Side-chain recognition between a nanobody and an archaeal OB fold

The target is a single-stranded DNA binding protein with an Ssb-like OB fold, from unclassified Candidatus Bathyarchaeota: MQKDNKILYIDDLKPGMNRVNLEAKIIEASKLKEIIARGKERRILELIIEDKTGSIKLVLWDEKSSLSFKVGDTIKIFNGFVSSYRGEWRINVGKYGDAIINSQ

The starting binder is a nanobody (VHH): QVKLEESGGGLVQAGGSLRLSCAASGRTFRINAMGWFRQTPGKERELVAAIRRIGDSTHYADSVKGRFTISRDNAKSTVYLQMNSLKPEDTAVYYCAANLVVGDYNYWGPGTQVTVSS

Predicted starting complex, target first:
Amino acid sequence: MQKDNKILYIDDLKPGMNRVNLEAKIIEASKLKEIIARGKERRILELIIEDKTGSIKLVLWDEKSSLSFKVGDTIKIFNGFVSSYRGEWRINVGKYGDAIINSQ
Amino acid sequence: QVKLEESGGGLVQAGGSLRLSCAASGRTFRINAMGWFRQTPGKERELVAAIRRIGDSTHYADSVKGRFTISRDNAKSTVYLQMNSLKPEDTAVYYCAANLVVGDYNYWGPGTQVTVSS
């Protein structure tokens, strides 16, 4: 298994992981939300994504929340980070990460 | 969103077998994993076995490996726990649980009592 090219799956993820790259299908989406996090107004888009190993929440922060997509699209995530919120694990894509849509 | 209901608990002699069932209803296509937990008075709930909806990956607590088998019937949205070679130490309330994404289990059944007499 090549260290630099290992495909990560949702089941490989743990809270605290950084520099996460993976590919999954969007199976559900929320409306764009404005929240206050650590005293700042932030914009987020929450998606549920799924691969052959499981499902996880994906949170796209600020300008990354402007993503154009449809449920069923494949999304590629670059440099995400994994956190836990109220017991649910999530991949976050913020300033230093990216998300790219491949239409189904 | 998801409701869980256990069945199959009861009284059994040591060395015997029981099969627990957990039927899920509601948005069952969104379930990521289902599992069985057990609890005795004065102790915390412990995970006994879990199974994922996709890929059928299973996990077992060390104390039940080789004796308990978890399985799933996706058409019926039902998970089973086959419990063989039962010991008095297996006596507990058994709870079915589910999550919709990786992480903690958020949906719980009311529980079913299993009593193993010596």

The site centres on target strand residues Ile48, Ser55, Ile56, Glu88 and Trp89, which meet the binder's CDR3 loop. Arginines from CDR1 and CDR2 pair with target Asp11, Glu28 and Glu50. Numbering runs sequentially along each chain, not by an antibody scheme.

All structures, and all judgments of whether binding rises, falls or holds, are computed rather than measured. Replacements are made in the current lead, initially the starting binder, and are kept only when a variant improves on it.

1. N32D+V102A changes Asn32, which hydrogen-bonds to the target's Ser55 backbone, and Val102, which rests against target Ile10, Ile56 and Trp89. The pair is a large predicted loss for binding. No reliable pose emerges. Alanine offers less nonpolar surface and aspartate adds charge, but any cost of either may depend on the surrounding binder residues.

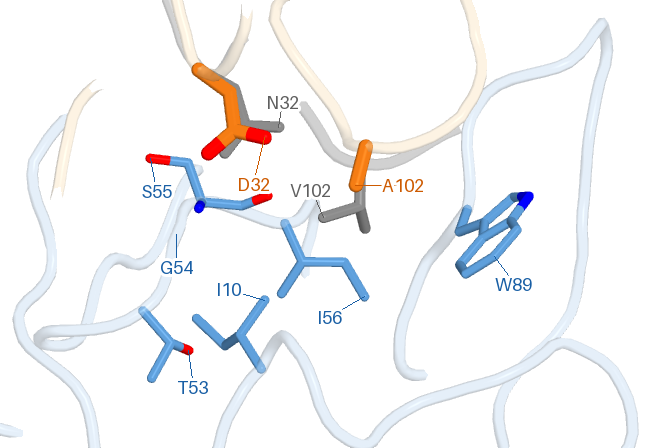
V102A and N32D are overlaid on the lead's pose, with old side chains gray, new ones orange, and target residues including Ser55, Ile56 and Trp89 blue. Each close-up shows one of several predicted models, with close polar atoms joined by dashes; the text counts only contacts that most of the models share.

2. R27H+R53K replaces arginines that form salt bridges with target Glu28 and Glu50. In predicted binding, the variant is far inferior to the current lead. Its placement is uncertain; histidine is mostly neutral, and lysine may not reproduce arginine's reach.

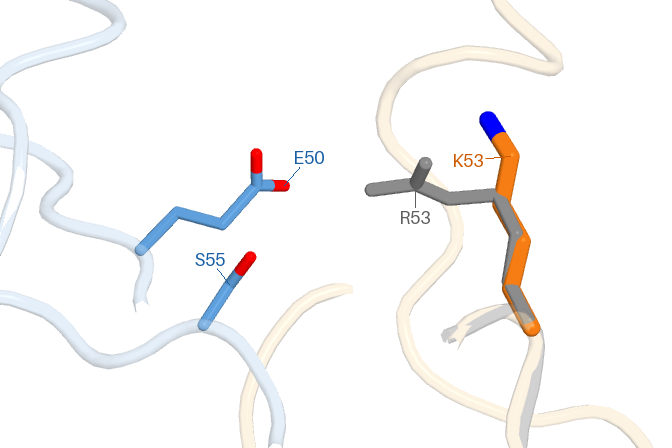
R53K is overlaid on the lead's pose beside target Glu50 and Ser55.

3. R30F+A33R+L100V+V101L alters Arg30, which meets target Glu28 and Ile48, and Val101, nestled among target Ile48, Ser55, Ile56 and Glu88. Binder Leu100 grazes target Ser55, while binder Ala33 has no steady partner. The variant is predicted to perform far worse than the current lead. No dependable complex results, possibly because phenylalanine forfeits the salt bridge to target Glu28.

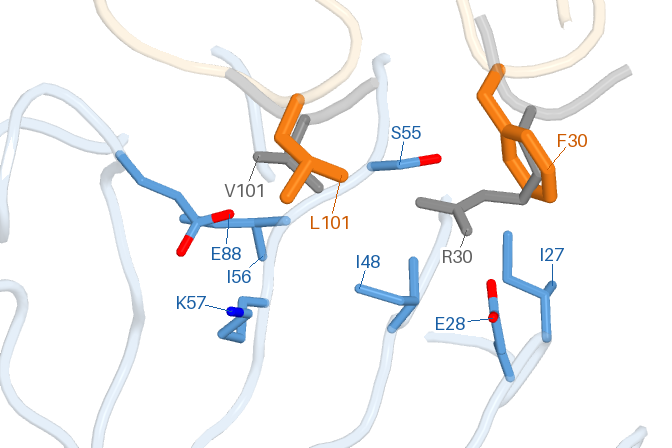
V101L and R30F appear with target Glu28, Ile48 and Ile56.

4. R30Y+R52Q+I54N+V101T changes the arginines paired with target Glu28 and Asp11, the isoleucine against target Glu50 and Lys52, and the valine beside target Ile48. The modelled interaction becomes much weaker. The pose is unresolved, plausibly because charge pairing and nonpolar packing are reduced together.

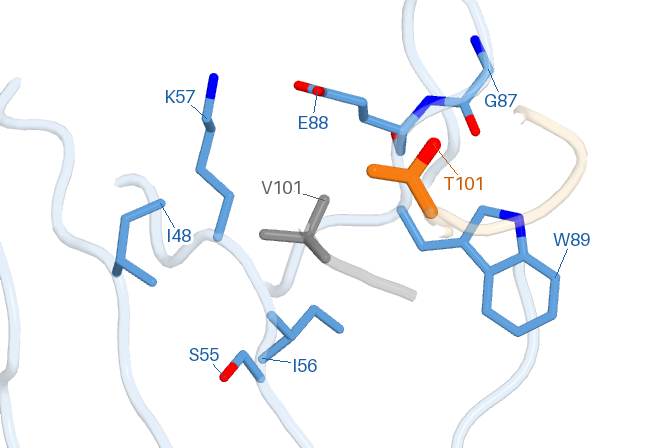
V101T is superimposed on the lead's pose near target Ile48, Ile56 and Glu88.

5. N99R+V102I replaces binder Asn99, which has no steady contact, and Val102, whose backbone hydrogen-bonds to target Ser55 and Trp89. This is a large computed loss for binding. New contacts cannot be assigned, but a larger side chain at 102 might push the paired backbones apart.

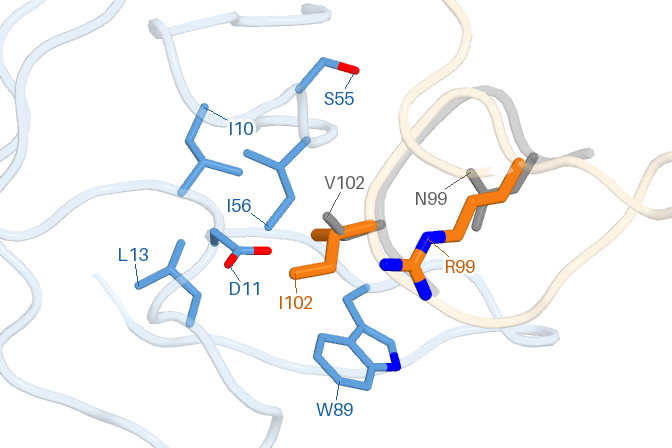
V102I and N99R appear with target Ile10, Ile56 and Trp89.

6. R30L+V101E+V102Q+G103L alters the arginine paired with target Glu28, both valines against target Ile56, and a glycine that skims target Gly87 and Trp89. The variant is expected to be a far inferior binder. It finds no convincing pose, and polar side chains probably suit the valines' largely nonpolar surroundings poorly.

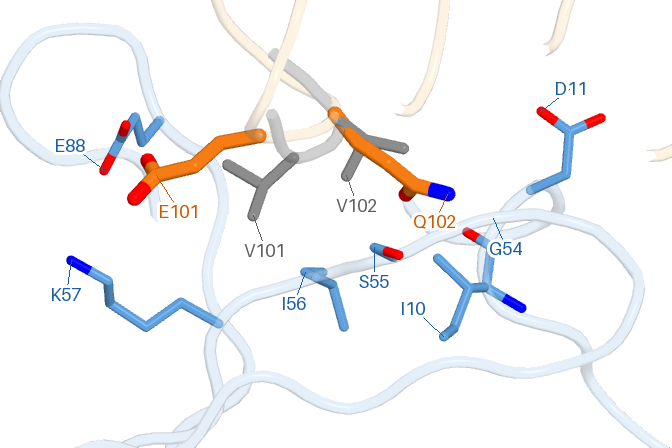
V102Q and V101E are laid onto the lead's pose near target Ile10, Ile56 and Glu88.

7. R30K+G55A+V101T+N106A revisits the partners of target Glu28 and Ile48, along with binder Gly55 and Asn106, which brush target Lys52 and Glu88. Its predicted performance is far below the current lead's. The geometry is uncertain. Threonine resembles valine in shape, but its hydroxyl may be costly to bury.

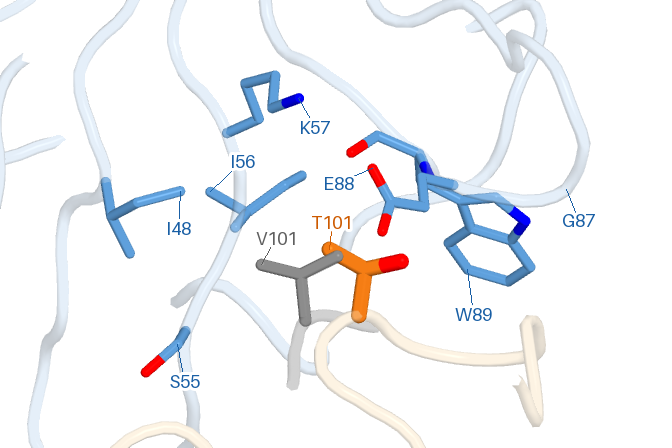
V101T is overlaid on the lead's pose among target Ile48, Ser55 and Ile56.

8. I54A+L100F+V101I+N106V changes the isoleucine against target Glu50 and Lys52, the valine against target Ile56, and light contacts with target Ser55 and Glu88. Relative to the current lead, the computed interaction is much weaker. No pose is secure, suggesting that nonpolar character cannot substitute for fit.

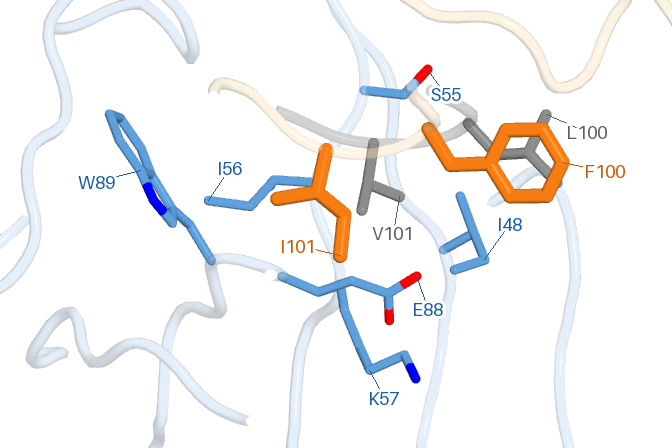
V101I and L100F are superimposed on the lead's pose near target Ile48, Ser55 and Glu88.

9. R30L+R53N+I54W+N106K replaces the arginines bridging to target Glu28 and Glu50, the isoleucine beside target Lys52, and the asparagine near target Glu88. The set is a heavy predicted loss for binding. The binder cannot be placed reliably, and the missing arginines may outweigh any packing that tryptophan offers.

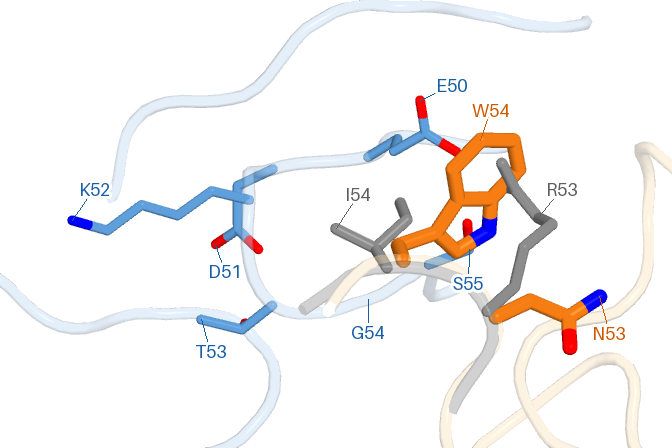
I54W and R53N are laid onto the lead's pose beside target Glu50 through Ser55.

10. R52H+G103W changes the arginine paired with target Asp11 and the glycine close to target Gly87 and Trp89. In modelled binding, the variant is far inferior to the current lead. Its contacts are undetermined; lost charge and crowding of CDR3 are both plausible causes.

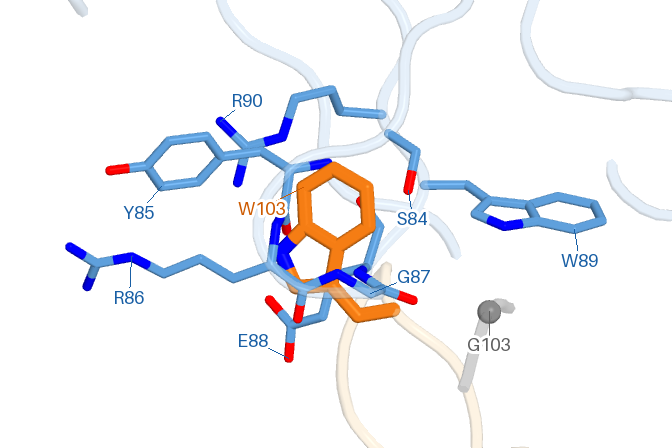
G103W is overlaid on the lead's pose beside target Ser84 through Arg90.

11. R30K+R52S+I54L+G103N alters the salt-bridge partners of target Glu28 and Asp11, the isoleucine against target Glu50, and the glycine near target Trp89. The variant is predicted to perform much worse. No clear pose forms. Serine cannot keep the ionic pair with target Asp11, which may contribute.

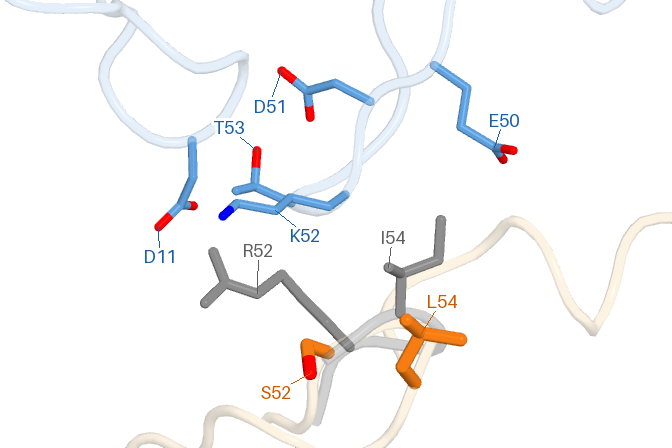
R52S and I54L are superimposed on the lead's pose near target Asp11, Glu50 and Lys52.

12. I54L+V101L exchanges the isoleucine against target Glu50 and Lys52 and the valine against target Ile48 and Ile56. The predicted interaction is far weaker, with no trustworthy pose. Both old residues branch at the beta carbon, whereas leucine branches farther out, so shape may matter at one or both sites.

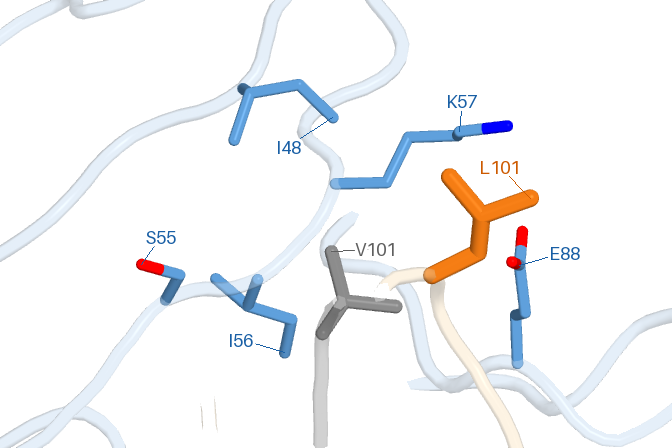
V101L is laid onto the lead's pose among target Ile48, Ile56 and Glu88.

13. I54N+G55E changes adjacent residues, one resting on target Glu50 and Lys52 and the other just reaching that lysine. The pair is a large expected loss for binding. Placement is doubtful. Asparagine gives up nonpolar surface, and glutamate may be repelled by nearby target acids.

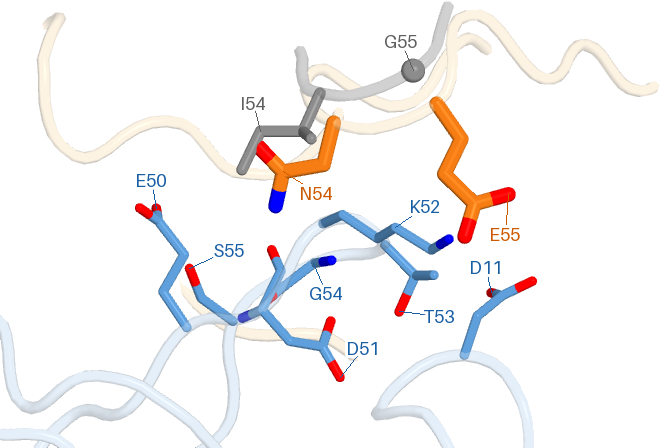
I54N and G55E are overlaid on the lead's pose near target Glu50, Asp51 and Lys52.

14. G55D+D56G+N99R+V102I replaces the glycine near target Lys52 and the valine against target Ile10, Ile56 and Trp89; binder Asp56 and Asn99 lack steady partners. Computed binding is far inferior to the current lead's. The pose is again unsettled. Variant 5 shares N99R+V102I, so crowding at 102 could underlie both results.

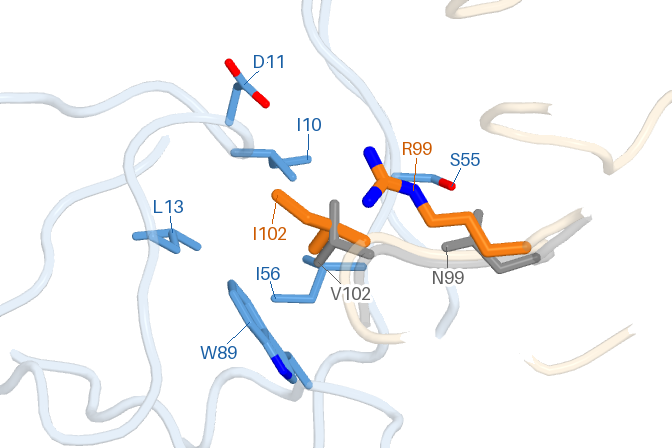
V102I and N99R are shown with target Ile10, Ser55 and Trp89.

15. R52K+D56G changes the arginine that lies against and pairs with target Asp11, and an aspartate without steady contact. Against the target, the variant is predicted to perform better, and it becomes the current lead. Binder Lys52 keeps the salt bridge without the packing, while binder Gly56 has no steady partner. The contacts do not explain the gain, though removing a negative charge may help at this acidic site.

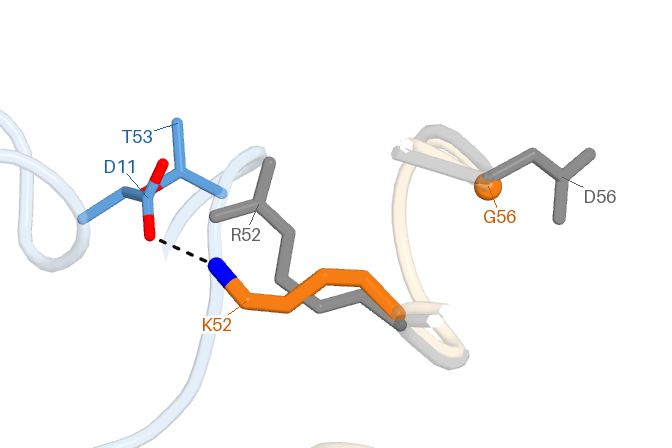
R52K and D56G appear with target Asp11 and Thr53.

16. N32S+I54L+G103R+N106D alters asparagines that, in this lead, hydrogen-bond to target Ser55 and Glu88, plus the isoleucine against target Glu50 and the glycine near target Trp89. The modelled interaction is much weaker. No dependable contacts emerge, but an aspartate facing target Glu88 could be repulsive.

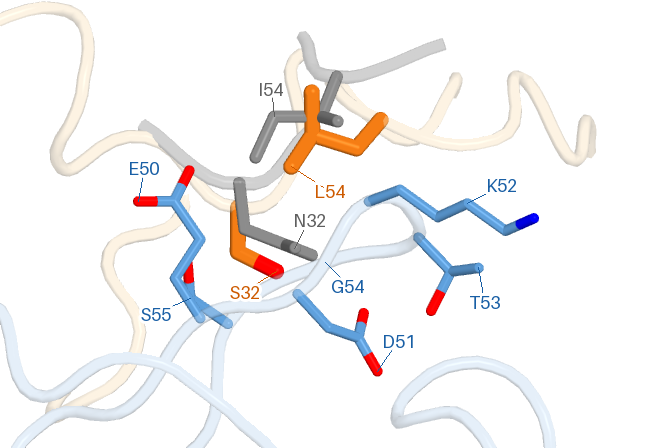
I54L and N32S are shown beside target Glu50 through Ser55.

17. R30H+V101M replaces the arginine paired with target Glu28 and the valine against target Ile56, both also touching target Ile48. This is a large predicted loss for binding. The pose is ill defined; histidine probably weakens the charge pairing, and methionine may be too long.

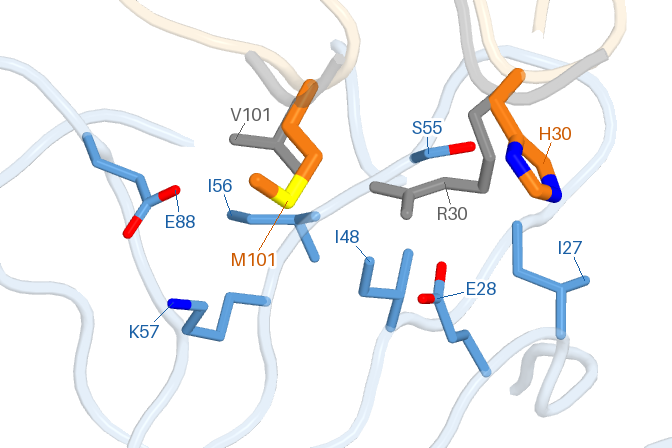
V101M and R30H appear with target Glu28, Ile48 and Ile56.

18. N32D+I54Y+N99R+V102A changes the asparagine bonded to target Ser55, the isoleucine against target Glu50 and Lys52, an unengaged asparagine, and the valine against target Ile10, Ile56 and Trp89. In predicted binding, the variant is superior to the current lead and takes its place. Binder Tyr54 retains the old packing, extends it to target Thr53 and Gly54, and hydrogen-bonds to target Glu50. Binder Asp32 keeps the bond to the target's Ser55 backbone, and binder Arg99 stays unengaged. Binder Ala102 loses target Ile10 but preserves the other packing and the backbone bonds. Elsewhere, binder Lys52 and Leu100 gain hydrogen bonds to target Thr53 and Ser55, while binder Arg30 leaves target Ile48. Since N32D+V102A fares badly in variant 1, context evidently matters. Tyrosine's ring and hydroxyl may compensate, though no variant isolates their effect.

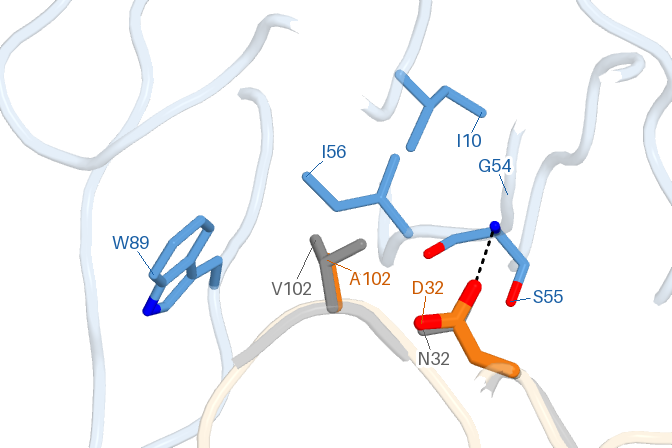
V102A and N32D are shown with target Ile10, Ser55, Ile56 and Trp89.

19. K52Q+G55V+L100Y+G103T replaces the lysine linked to target Asp11 and Thr53, the leucine whose backbone bonds to target Ser55, and glycines grazing target Lys52, Gly87 and Trp89. The variant is predicted to perform far worse than the current lead. It has no reliable pose, perhaps because the salt bridge is lost and branched residues strain the loops.

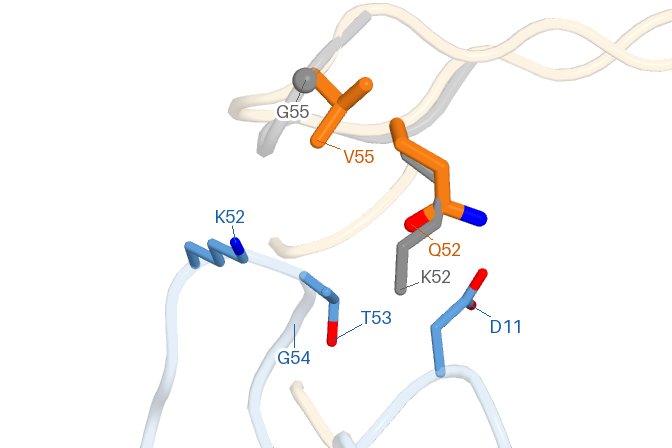
K52Q and G55V are overlaid on the lead's pose near target Asp11, Lys52 and Thr53.

The best design is variant 18, which carries N32D+R52K+I54Y+D56G+N99R+V102A. It is predicted to bind far better than the start, with moderate confidence in its modelled interface.

Its sequence is: QVKLEESGGGLVQAGGSLRLSCAASGRTFRIDAMGWFRQTPGKERELVAAIKRYGGSTHYADSVKGRFTISRDNAKSTVYLQMNSLKPEDTAVYYCAARLVAGDYNYWGPGTQVTVSS

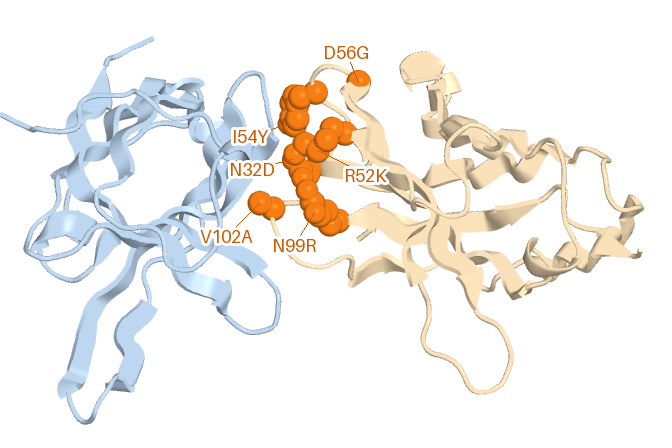
The final complex shows the target in pale blue and the binder in pale orange, with side chains that differ from the start as orange spheres.

The predictions favor a CDR3 that lies close along the target's strands, with the backbone of binder residues 100, 102 and 104 hydrogen-bonding to target Ser55, Trp89 and Gly87. Compact nonpolar side chains suit this stretch: valine at 101, and valine or, in the final combination, alanine at 102.

Around this core, they favor binder arginines at 27 and 30 facing target Glu28, and a positive residue at 52 facing target Asp11. Asparagine or, in the final combination, aspartate at 32 bonds to the target's Ser55 backbone. Tyrosine at 54 supplies both packing and a hydrogen bond at target Glu50.

They disfavor variants that remove the positive charges, put larger or polar residues at 101 or 102, or add side chains at binder Gly55 or Gly103. Because every variant combines replacements, these preferences are inferred from combinations, and none is established for one position alone.